How does a small protein grip a surface where charged and greasy side chains sit side by side? That was the problem posed by this site on an acetyltransferase from Micrococcales, where a helix presented aspartate and histidine beside methionine and alanine. Burying nonpolar groups is generally favorable, but polar groups need partners to replace the water they lose.

The target sequence: MSDDLQIRALHDEGEYPQLMRVWRSAVDATHDFLTEQHRAEIEQNLSDVYLPAVKVVVAERRGRLIGFAGTDSKKLEMLFVDAEYRGGGIGSTLLDHVMAAHGVTSVDVNAHNEQAVGFYRRAGFTVTGRSATDDDGRPYPLLHMTVEKQSRPPTDPSNRGSDLDRPAGASQETR

The starting binder, a nanobody: EVQLVESGGGLVQAGGSLRLSCVASGISLRNKAMAWYRQPPGNERDWVATINDRFTSYADSVKGRFTVSRDNAKNTLYLQMNSLEPEDTATYYCWDIRNQIWGQGTLVTVSS

Every structure and outcome here was computed by comparing predicted complexes, and nothing was measured. Numbering runs sequentially along each chain, with no antibody scheme.

In the starting model, the binder's CDR2 met target T93, D96 and H97, while framework residues Y37 and W47 lay against target A100. CDR3 reached across the same helix toward target A123 and V147. Each trial made one or more swaps in the best design so far, which we will call the parent.

## Trial 1: R98→D

With R98→D in the binder's CDR3, predicted binding fell sharply. The arginine had formed a salt bridge with target D96 and rested against target A123. Aspartate would set one negative charge near another, a plausible penalty, but the variant could not be placed reliably, so its contacts were unknown.

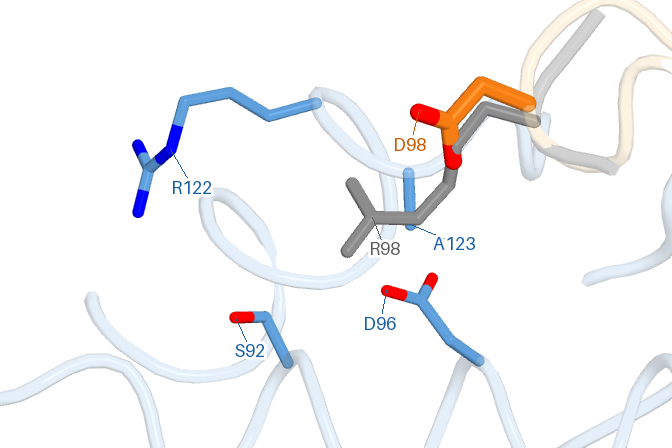
R98→D laid onto the parent's pose, with the old side chain gray, the new one orange, and target S92, D96, R122 and A123 blue. Dashes in these pictures mark polar contacts in a single prediction; some don't hold up in repeat predictions, and the text doesn't count them.

## Trial 2: Q100→R

Relative to the parent, Q100→R in CDR3 was predicted to be neutral for binding. Glutamine had leaned on target V147, and arginine did the same, although the pose moved. Both have a stretch of methylene groups, which may have been all this contact required. The parent was kept.

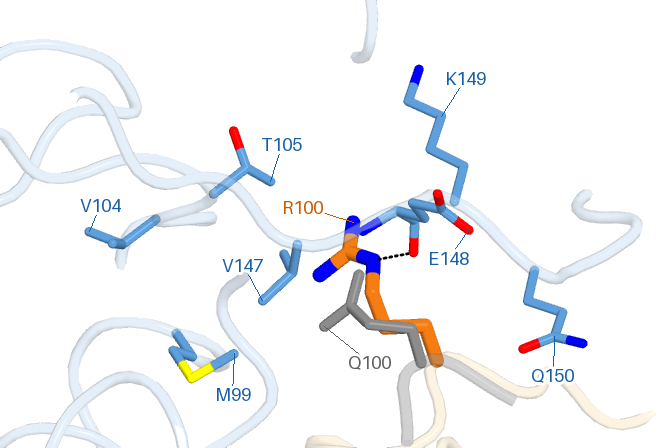
Q100→R near target M99, V147, E148, K149 and Q150.

## Trial 3: R98→G

In the model, R98→G seemed to hurt binding badly, and no trustworthy pose emerged. Glycine removed the side chain that had reached target D96 and A123 without introducing a negative charge. Repulsion alone therefore could not explain this position's sensitivity, and losing arginine itself probably mattered.

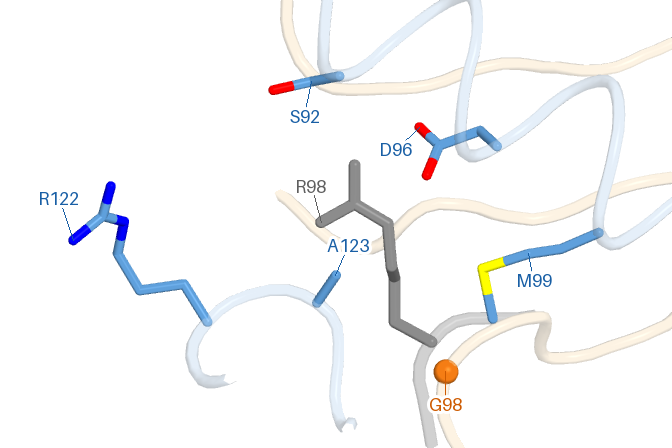
R98→G with target S92, D96, M99, R122 and A123.

## Trial 4: R98→P + N99→L

With R98→P + N99→L in CDR3, computed binding dropped steeply, and the binder's placement became uncertain. Its N99 had only grazed target Q150, whereas R98 had supplied the salt bridge to target D96. The lost arginine was the natural suspect, though proline's backbone restriction or the leucine could have contributed.

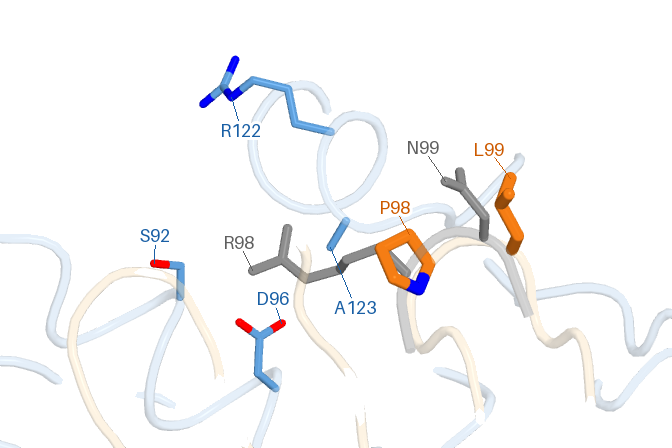
R98→P + N99→L beside target S92, D96, R122 and A123.

## Trial 5: N52→I

N52→I in CDR2 was expected to leave binding about where the parent had it. Asparagine had hydrogen-bonded to target T93 and D96; isoleucine instead nestled against those residues and target H97. Elsewhere, binder R98 gained packing on target D96, while binder T50 and F55 let go of target A100 and T93, respectively. New packing apparently offset the losses, and the swap was not kept.

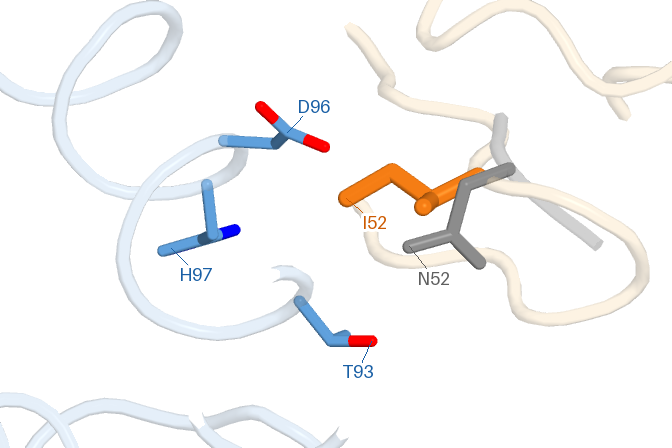
N52→I against target T93, D96 and H97.

## Trial 6: A33→V + N52→Y

A33→V + N52→Y, in CDR1 and CDR2, seemed to hurt modelled binding. Valine touched target D96 as alanine had. Tyrosine traded asparagine's hydrogen bonds for packing on target T93 and a hydrogen bond to target H97, which lost its bond to binder S57. The pose shifted, suggesting crowding, though neither enlargement could be blamed separately.

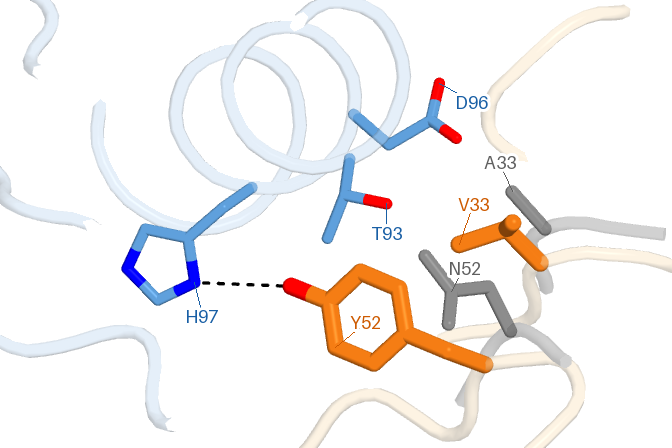
A33→V + N52→Y with target T93, D96 and H97.

## Trial 7: A33→S + R54→K

With A33→S + R54→K in place, predicted binding stayed level. Serine kept the contact with target D96 and added a hydrogen bond to it. In CDR2, lysine lay against target G88 and G89, where arginine had bonded to the G88 backbone. The pose moved and some packing by binder T50 and F55 disappeared, so gains and losses may have cancelled.

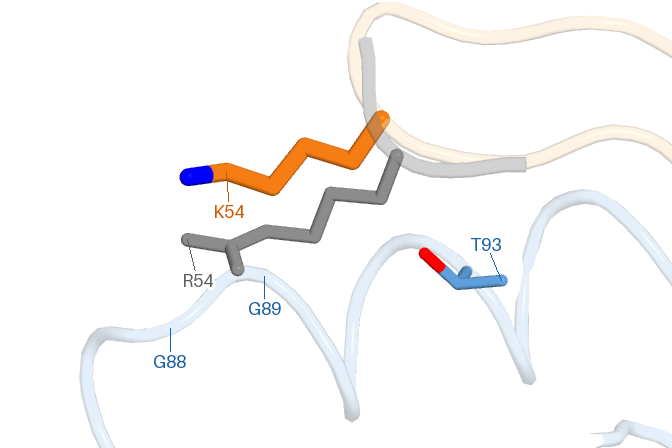
The R54→K swap near target G88, G89 and T93.

## Trial 8: I97→Y

Compared with the parent, I97→Y in CDR3 was predicted to be severely detrimental to binding. Isoleucine had sat on target M99 and A100, a nonpolar patch suited to a compact hydrocarbon side chain. A long aromatic ring with a hydroxyl perhaps did not fit, but there was no dependable pose in which to check.

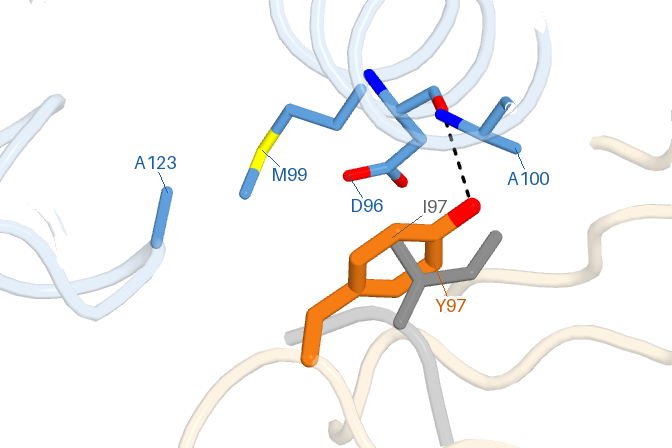
I97→Y beside target D96, M99, A100 and A123.

## Trial 9: N99→R

N99→R in CDR3 seemed to help computed binding, and this variant replaced the starting design as parent. Asparagine had brushed target Q150, and arginine only skimmed target E148 and Q150. Binder Y37 gained packing on target A100 as binder T50 lost it, and binder F55 left target I7. These contacts did not clearly explain the gain. Attraction to the acidic target E148 was possible, but no salt bridge appeared.

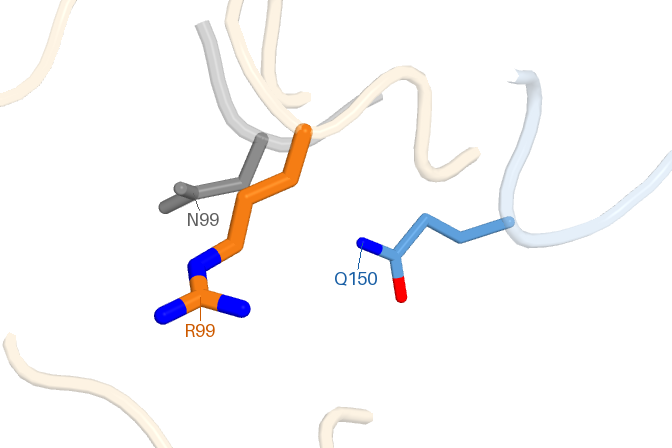
N99→R near target Q150.

## Trial 10: S57→D + R99→E

With S57→D + R99→E in CDR2 and CDR3, predicted binding fell far below the new parent's. Serine had only lightly touched target H97 in that parent, and aspartate was similarly marginal near target I7 and H97. Glutamate grazed target Q150 but lost arginine's slight contact with target E148. The pose shifted, and binder W102 lost a backbone hydrogen bond to target S151. Added negative charge may have been unwelcome near target D96 and E148, though the swaps were not tested separately.

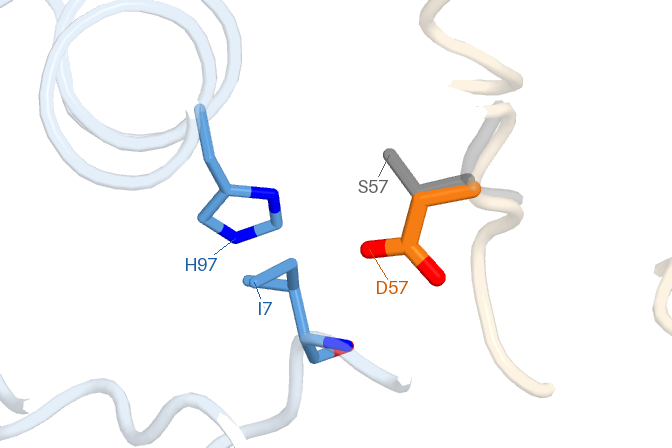
The S57→D swap with target I7 and H97.

## Trial 11: N52→S

N52→S was likely detrimental to binding, according to the prediction. Serine kept the hydrogen bond to target D96 but lost the one to target T93, and the binder moved. Recall that isoleucine had been tolerated here while still touching T93. Serine may simply have been too short to span this part of the helix.

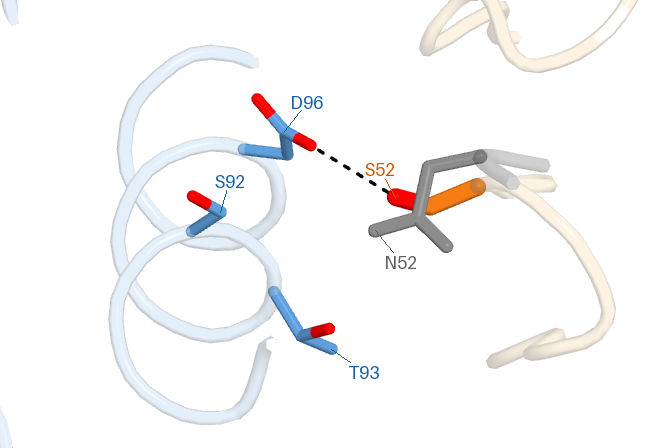
N52→S beside target S92, T93 and D96.

## Trial 12: R54→S + Q100→D

R54→S + Q100→D appeared to weaken modelled binding. Serine lost arginine's bond to the target G88 backbone and found no lasting partner. In this parent, binder Q100 had lain along target V147, E148 and K149 and made a backbone hydrogen bond with target Q150; aspartate retained only K149. The pose moved, and neighboring contacts with target Q150 and S151 went too. Either shortened side chain could have been responsible.

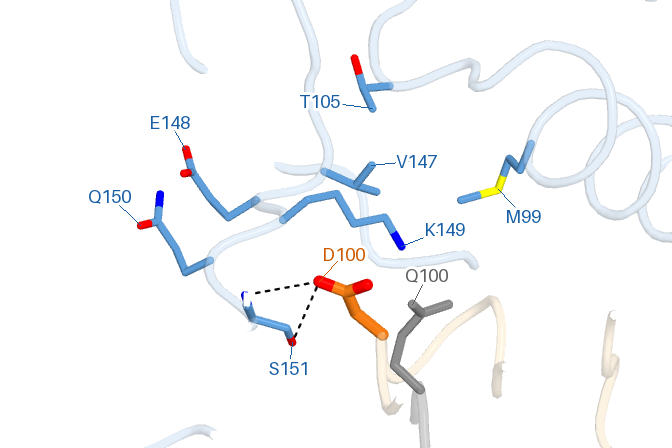
The Q100→D swap near target V147, E148, K149, Q150 and S151.

## Trial 13: R98→L

With R98→L in place, expected binding plunged, and the model could not settle on a pose. Leucine offered hydrocarbon that might have rested on target A123, but nothing to pair with target D96. Bulk alone was apparently no substitute for arginine's reach and positive charge.

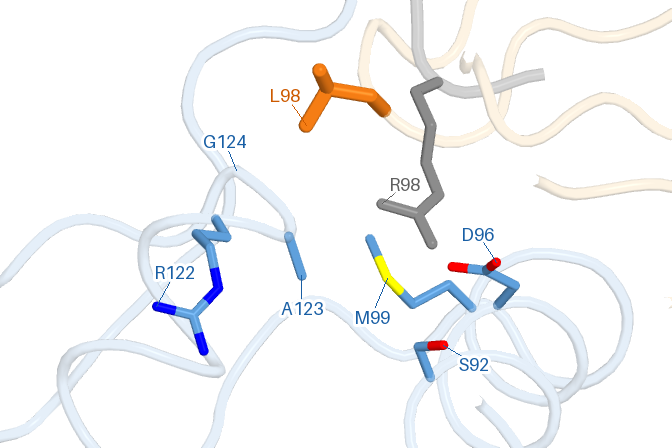
R98→L among target S92, D96, M99, R122, A123 and G124.

## Trial 14: F55→V + S57→T

Relative to the parent, F55→V + S57→T in CDR2 was predicted to be strongly beneficial for binding, and both swaps were carried forward alongside R99. Valine kept phenylalanine's contacts with target L5 and T93 and added target I7. Threonine packed against target I7 and H97 and hydrogen-bonded to that histidine, which serine had scarcely reached in the parent. Binder T50 also regained target A100.

Both new side chains branch close to the backbone, which may have let the loop fit snugly where the target's strand meets its helix. The credit belonged to the pair, since neither swap was tried alone.

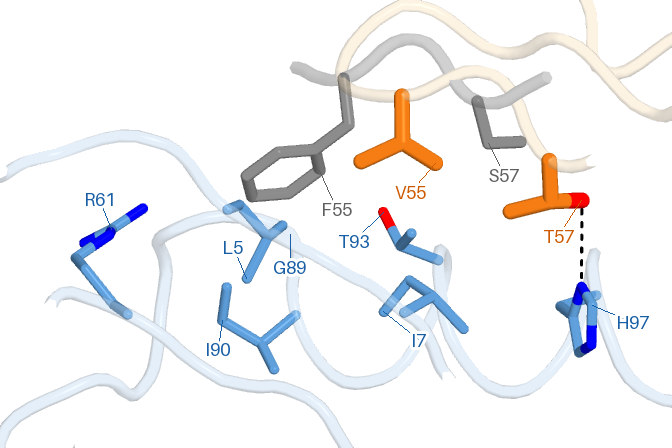
F55→V + S57→T with target L5, I7, T93 and H97.

## Trial 15: V55→H

V55→H seemed to hurt predicted binding against this new parent. Histidine kept target L5 and T93 and even gained a hydrogen bond to target D3. However, it lost target I7, and binder T57 lost both its I7 packing and its bond to target H97. The new polar contact apparently could not repay that disturbance.

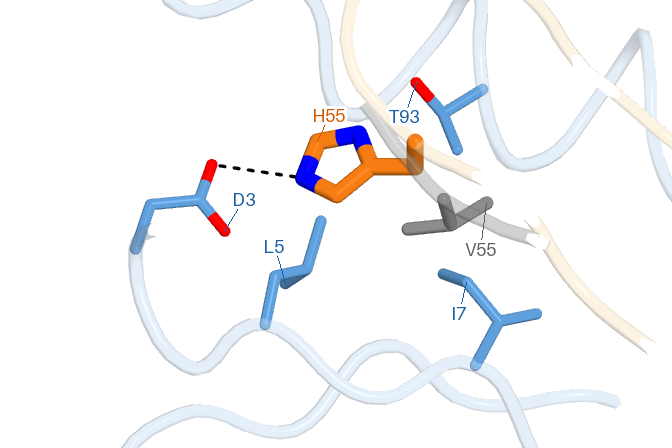
V55→H near target D3, L5, I7 and T93.

## Trial 16: V55→S

With V55→S in place, computed binding fell, and the parent was retained. Valine had fitted against target L5, I7 and T93, whereas serine hardly reached them. Binder N52 picked up packing on target T93, but a small polar side chain probably left this largely greasy patch poorly covered.

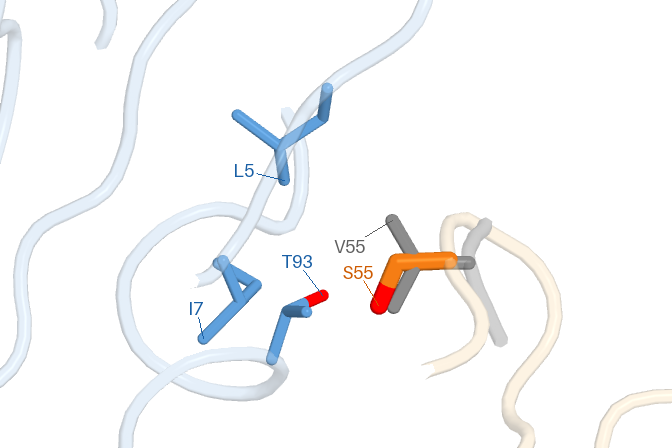
V55→S beside target L5, I7 and T93.

## The resulting design

The best design overall came from trial 14 and carried F55→V + S57→T + N99→R. It was predicted to bind far better than the start, with a confidently modelled interface.

Its sequence: EVQLVESGGGLVQAGGSLRLSCVASGISLRNKAMAWYRQPPGNERDWVATINDRVTTYADSVKGRFTVSRDNAKNTLYLQMNSLEPEDTATYYCWDIRRQIWGQGTLVTVSS

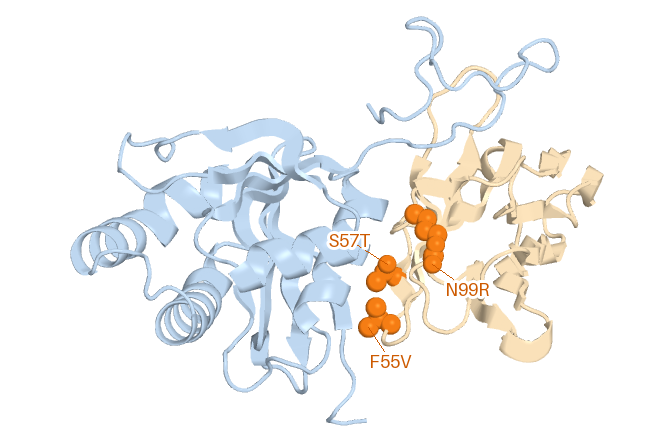
The whole final complex, with the target pale blue, the binder pale orange, and the side chains changed by F55→V + S57→T + N99→R as orange spheres.

So what did this target want from a binder? Above all, the predictions favored keeping binder R98 against target D96, and a compact nonpolar residue, binder I97, on target M99 and A100. In CDR2, they favored valine at 55 together with threonine at 57, covering target L5, I7, T93 and H97. Binder position 52 did best spanning target T93 and D96, whether through asparagine's hydrogen bonds or isoleucine's packing.

At the margins, the predictions preferred arginine at binder position 99, for uncertain reasons, and tolerated long polar or basic side chains at 54 and 100. Binder Y37, W47 and W95 also lined the helix, and W102 met target S151 and P153, but none was varied, so their importance went untested.

The changes to avoid, by these predictions, were replacing binder R98, putting tyrosine at 97, shrinking 52 to serine, and placing histidine or serine at 55. Every variant that added an acidic residue also fared worse, although those at 57, 99 and 100 came in paired swaps and could not be judged individually.